Side-chain swaps in a minibinder designed against a DUF695 domain-containing protein

The target, a DUF695 domain-containing protein from Actinomycetota, had the sequence: MSSRAMTVTFHKRGRGCGWTALRPPRSVVPGPTMAAGGDLPHDLYTFVIEDALDIEHGFWGCVAAGATFKTLGRKRTPQGKAVISRYLEELDAAEARVNDIYFAWRAGKETELDDELDSMLDRWRSMPDGGDLVLEWRTTRPASGRRTSR

The starting design, a 70-residue helical minibinder, had the sequence: NKAEHLEKIVEIFKRLFKEYGKGANSYYIDAHFPELAFSLLEKGPSLEEVEKAIKKWIKELKEKYEKEDQ

Structure prediction before any mutation:
Amino acid sequence: MSSRAMTVTFHKRGRGCGWTALRPPRSVVPGPTMAAGGDLPHDLYTFVIEDALDIEHGFWGCVAAGATFKTLGRKRTPQGKAVISRYLEELDAAEARVNDIYFAWRAGKETELDDELDSMLDRWRSMPDGGDLVLEWRTTRPASGRRTSR
Amino acid sequence: NKAEHLEKIVEIFKRLFKEYGKGANSYYIDAHFPELAFSLLEKGPSLEEVEKAIKKWIKELKEKYEKEDQ
């Protein structure tokens, strides 16, 4: 029996990137609008890297599990805080790995995810201001040795 | 060059973040850093000025998020 994936819609808003996640079965999780610091927004490149590396409980995996992260002006829940506490070591490791890859890529160094990051940058740059980009965050069961993050 | 400068800015951030940025709000501080890093790269301050700016910025954000949680 397959599970439905969380979908994340990234909102291009001026120099900012917001997001909204639809977490199955019917939860809508609003994200903050964060400044887009370069050309590929932090929340978007985190998504790309965590997905490509099959990181289960990085930022986006924790959002899928119900985490409520601190943002300016937003309330957290005890249940959402508990998810973060449960996976804190994995979250910290994912954060460090994502940063290492992103900043190497931005510096022009070869990374293992150049194709994925270049492709997403092209998609993001092509979007008009006010546009939306929909991506699937999947709890993927292994399929006969094939990897979905290829 | 700019790639080398970015690497130096990132190394300063990693050190200062480890020293001052850890805690319940570390994820939100990290999310803000790319904007700061590229602003600093464009403005071209000395590495000493970069260190002061990053240190101040981490402390201000950490304090702001801690007030939000109270």

The site was largely helical. The binder's first two helices lay against target Phe103 and its neighbors, while its second and third reached the target loop bearing Phe69 and Lys70. All structures and binding effects described here were inferred by computation, and none was observed. Each mutant was built from and compared with the baseline, the best design up to that point.

1. Y65M replaced a tyrosine in binder helix 3 that rested against target Lys70, Thr71 and Leu72. Scored against the target, the mutant showed a large predicted gain in affinity and became the baseline. Met65 touched only Lys70, but binder Asn25 gained a hydrogen bond to that lysine, and binder Tyr27 reached target Pro32 and Met34. The slimmer, flexible side chain may have let neighboring parts of the binder settle closer.

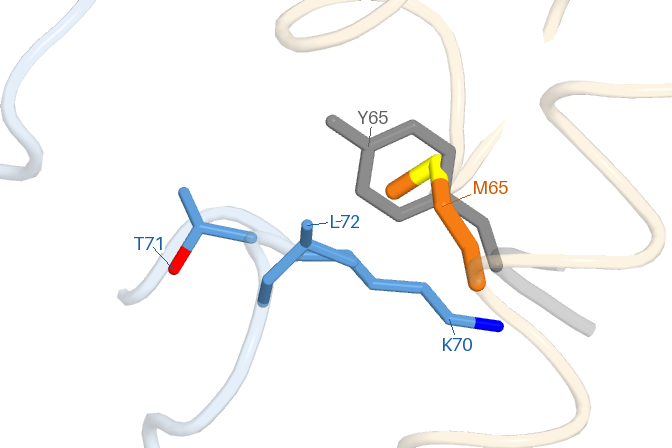
Y65M beside target Lys70, Thr71 and Leu72, with the old side chain in gray, the new one in orange and target residues in blue. Here and below, any dashes link polar atoms that lie close in one sampled model; the discussion ignores those that don't recur across predictions.

2. D30H altered a helix 2 aspartate that, in the baseline, hydrogen-bonded to target His42 and Asn99. Introducing it brought no clear shift in predicted binding, and the baseline stood. The binder moved, with His30 hydrogen-bonding to target Asp92, lying against Glu95 and Ala96, and holding Asn99 through a backbone bond. New contacts elsewhere perhaps only offset losses such as the salt bridge from binder Lys22 to target Asp92.

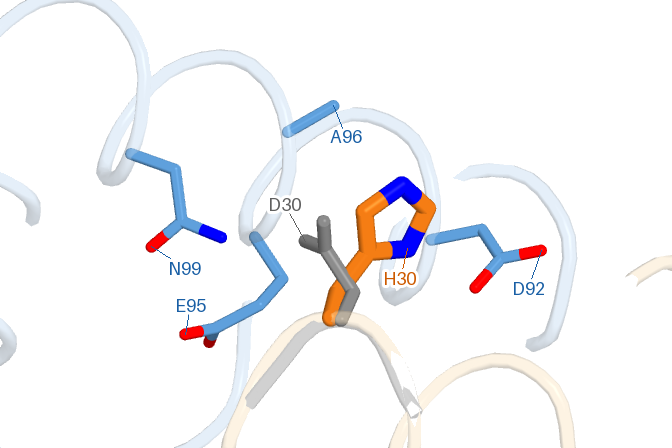
D30H with target Asp92, Glu95, Ala96 and Asn99, the old binder laid onto the new pose.

3. D69W exchanged a helix 3 aspartate that formed a salt bridge with target Lys70. In the calculations, it appeared to compromise binding severely and was discarded. Tryptophan still touched the lysine but could not pair with its charge, a likely cost. Farther away, binder Ala3 and Leu6 lost contact with target Ala107.

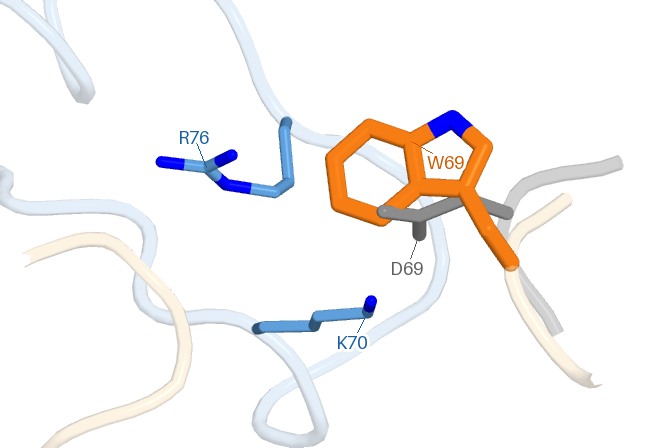
D69W with target Lys70 and Arg76.

4. A24M lengthened a binder loop alanine that sat against target Lys70. Assessed against the target, the mutant showed a large predicted loss in affinity and was dropped. It could not be placed reliably on the target, so crowding beside Lys70 remained only a plausible explanation.

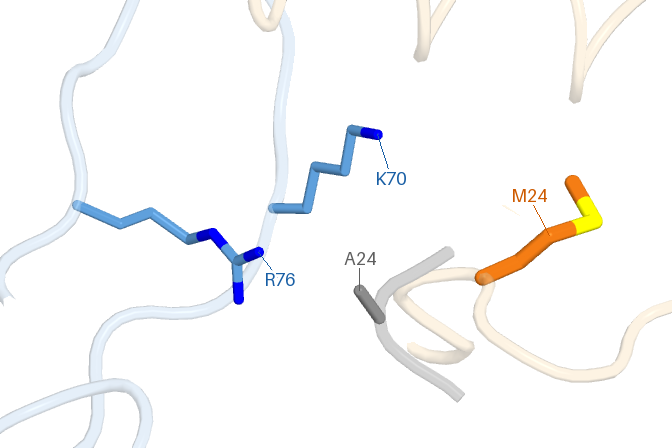
A24M laid onto the earlier design's pose, with target Lys70 and Arg76.

5. Y27I replaced a helix 2 tyrosine that contacted target Pro32, Met34, His42, Phe59, Phe69 and Thr71 and hydrogen-bonded to Asp43. The swap brought a steep decline in predicted binding and was not kept. No dependable arrangement of the complex emerged. Isoleucine, shorter and without a hydroxyl, presumably could not fill the space occupied by the ring.

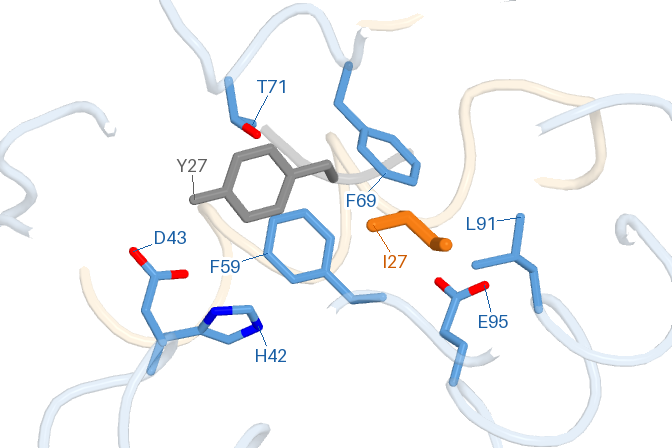
Y27I among target His42, Asp43, Phe59, Phe69, Thr71, Leu91 and Glu95.

6. F17L changed a helix 1 phenylalanine that only grazed target Glu95. According to the modelling, it appeared to weaken binding greatly and was set aside. The binder's position became uncertain, which so slight a contact did not explain. The ring may instead have supported the binder's own fold.

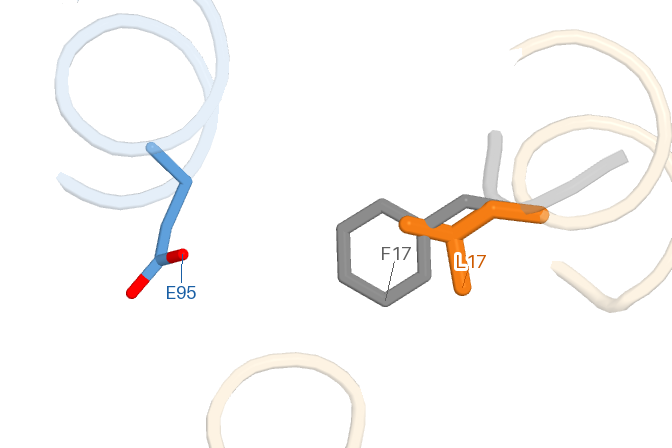
F17L near target Glu95.

7. A31V enlarged a helix 2 alanine that lay against target Met34 and His42. The mutant registered a large loss in computed affinity, leaving the baseline unchanged. No trustworthy complex was obtained. Valine's branched side chain may have been too wide here, and it generally suits helices less well than alanine.

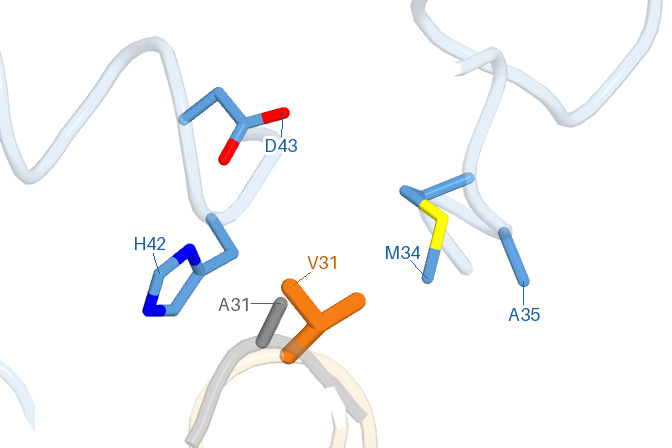
A31V with target Met34, Ala35, His42 and Asp43.

8. Y28K put lysine in place of a helix 2 tyrosine that touched target Met34 and Leu72. With it came a sharp decline in predicted binding, and it was abandoned. The model could not settle on a placement. Trading a broad ring for a positive charge probably suited these nonpolar neighbors poorly.

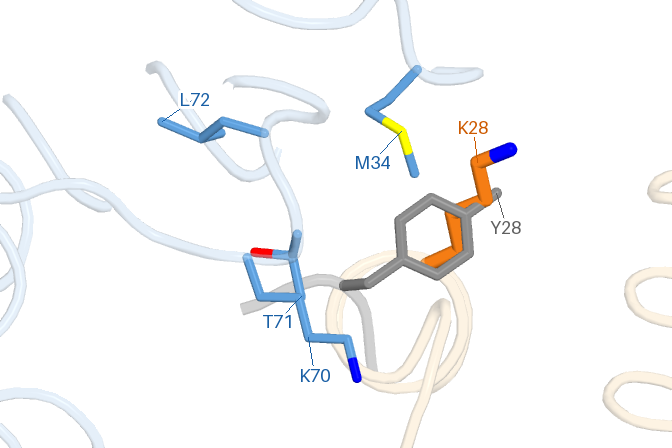
Y28K with target Met34, Lys70, Thr71 and Leu72.

9. N25F replaced the binder loop asparagine that hydrogen-bonded to target Lys70. In the prediction, it appeared to impair binding badly and was not retained. The mutant had no well-defined position on the target. A phenyl ring could not have made the same bond and may also have disturbed the loop, since asparagine adopts turn conformations that most residues disfavor.

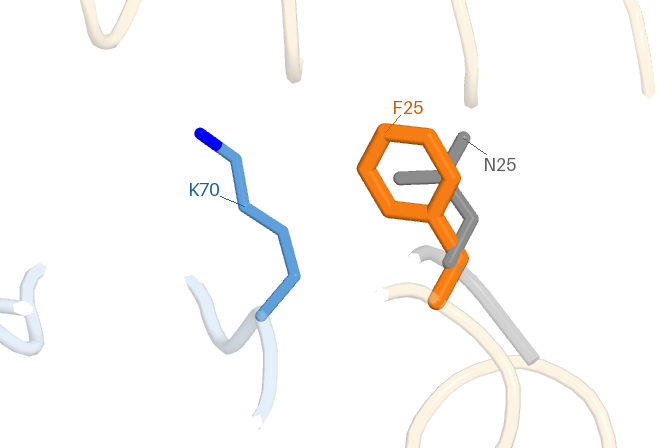
N25F beside target Lys70.

10. M65G removed the helix 3 side chain that rested on target Lys70. Evaluated against the target, the mutant showed a large predicted loss in affinity, so Met65 stayed. Glycine hardly reached the lysine, and binder Asn25 lost its hydrogen bond there, while binder Tyr27 left target Phe69. The position seemed to need some bulk, though less rigid bulk than tyrosine's, and glycine may also have loosened the helix.

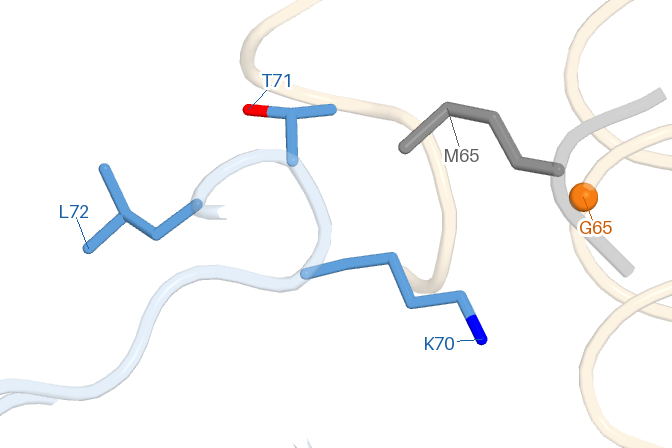
M65G with target Lys70, Thr71 and Leu72.

11. D30Q returned to the helix 2 aspartate bonded to target His42 and Asn99. Introducing it gave an improvement in predicted binding, and Y65M/D30Q became the baseline. The binder shifted, and Gln30 hydrogen-bonded to the backbone of target Asp92, lay against Glu95 and Ala96, and kept a backbone bond with Asn99. Binder Ser26 and Tyr27 also bonded to Asp92, and Tyr27 reached target Leu91. A neutral amide probably suited this acidic patch better than aspartate did, although histidine had made similar contacts without a gain, a difference the contacts did not resolve.

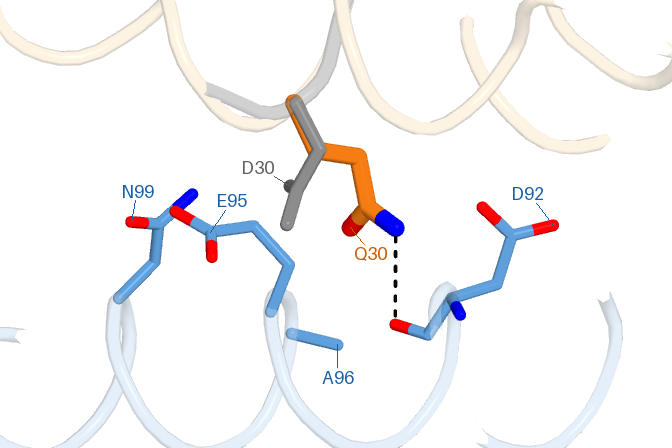
D30Q with target Asp92, Glu95, Ala96 and Asn99, the old binder laid onto the new pose.

12. Q30R placed a positive charge where that glutamine met target Asp92, Glu95, Ala96 and Asn99. By computation, it appeared to compromise binding heavily, and Gln30 was retained. Arginine formed salt bridges with both Asp92 and Glu95, but binder Asn25 and Ser26 lost their hydrogen bonds, and binder Tyr27 left target Leu91. The long side chain seemingly made its charge pairs at the expense of the surrounding fit.

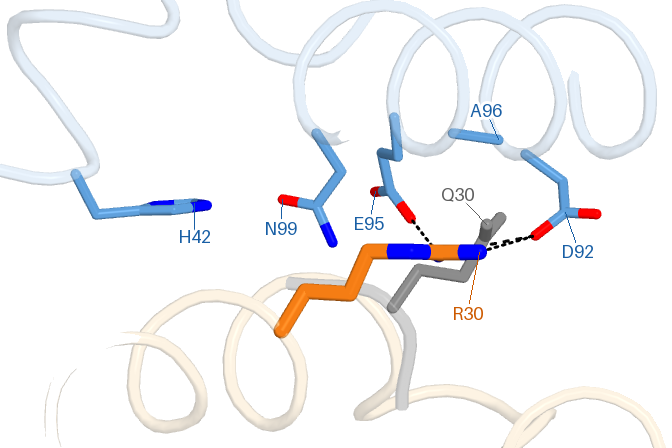
Q30R with target His42, Asp92, Glu95, Ala96 and Asn99.

13. E7L replaced a helix 1 glutamate that formed a salt bridge with target Lys109. Scored against the target, the mutant showed a predicted gain in affinity, and Y65M/D30Q/E7L became the baseline. Leu7 nestled against target Phe103, Ala107 and Lys109. Covering this largely nonpolar patch was probably worth more than a charge pair at the edge of the interface.

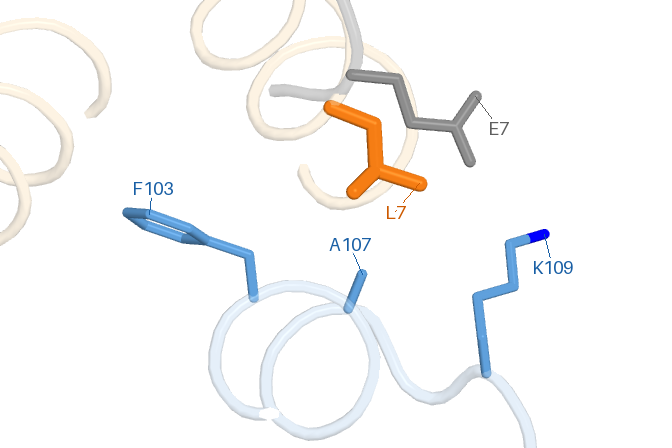
E7L with target Phe103, Ala107 and Lys109.

14. Y27L altered the helix 2 tyrosine, which now contacted target Phe59, Phe69, Leu91 and Glu95 and made a backbone hydrogen bond with Asp92. The swap produced a large decline in predicted binding and was discarded. Leucine lost both Phe59 and that bond, and binder Tyr28 lost its hold on target Phe69 and Lys70. As with isoleucine, a shorter aliphatic group apparently could not replace the ring.

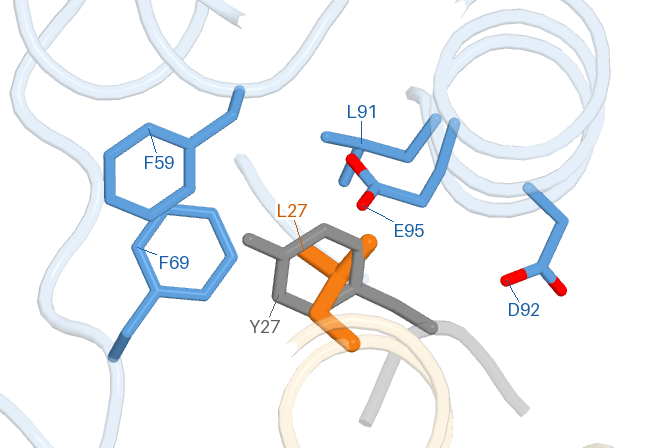
Y27L among target Phe59, Phe69, Leu91, Asp92 and Glu95.

15. L6Y enlarged a helix 1 leucine that lay on target Phe103. In the model, it appeared to weaken binding greatly, and Leu6 stayed. Tyrosine kept that contact and reached target Arg106, but binder Ala37 and Phe38 both came off Phe103. The larger ring probably crowded the residues sharing that surface.

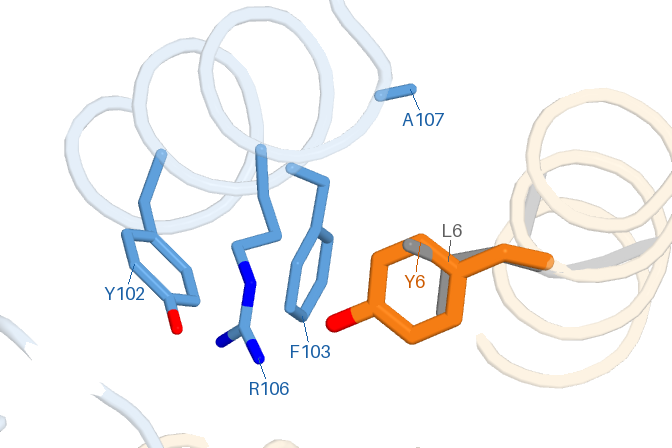
L6Y with target Tyr102, Phe103, Arg106 and Ala107.

16. N25L changed the binder loop asparagine, which by now only brushed target Lys70. The mutant showed a large loss in computed affinity and was not adopted. It could not be positioned with any certainty. The faint contact did not account for this, but together with N25F the result suggested that asparagine helped shape the loop.

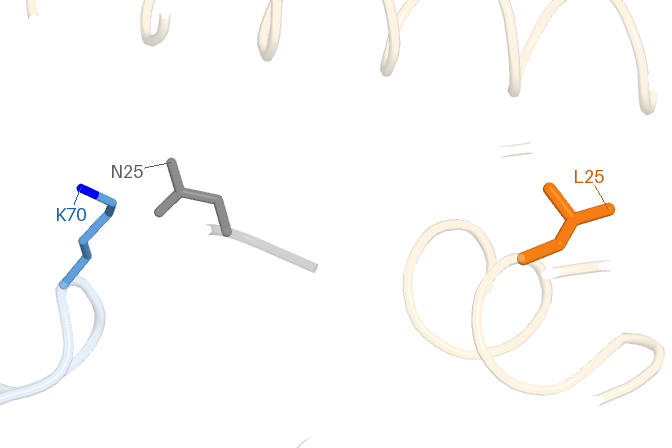
N25L laid onto the earlier design's pose, with target Lys70.

The best design overall was Y65M/D30Q/E7L, which had a confidently modelled interface and was predicted to bind far better than the start. Its sequence was: NKAEHLLKIVEIFKRLFKEYGKGANSYYIQAHFPELAFSLLEKGPSLEEVEKAIKKWIKELKEKMEKEDQ

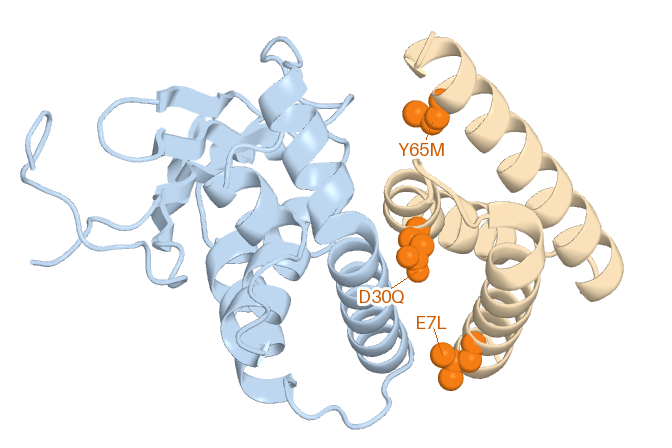
The whole final complex, with the target in pale blue, the binder in pale orange and the side chains that differ from the start as orange spheres.

The predictions favored a binder that served three parts of this target. Target Phe103 called for close nonpolar cover, supplied by binder Leu6, Leu7, Val10, Phe33, Pro34, Ala37 and Phe38, with an untested salt bridge from binder Lys14 to target Asp100 alongside. Leucine was preferred to glutamate at position 7 and to tyrosine at position 6. The acidic patch at target Asp92 and Glu95 favored neutral glutamine at binder position 30 over aspartate, histidine or arginine. The target loop around Phe69 and Lys70 favored tyrosines at binder positions 27 and 28, a flexible methionine at 65 and a charge-pairing aspartate at 69.

The predictions argued against adding bulk at binder Ala24 or Ala31, putting large hydrophobic residues at Asn25 or Asp69, placing glycine at 65, or giving up the aromatic rings at 17, 27 and 28.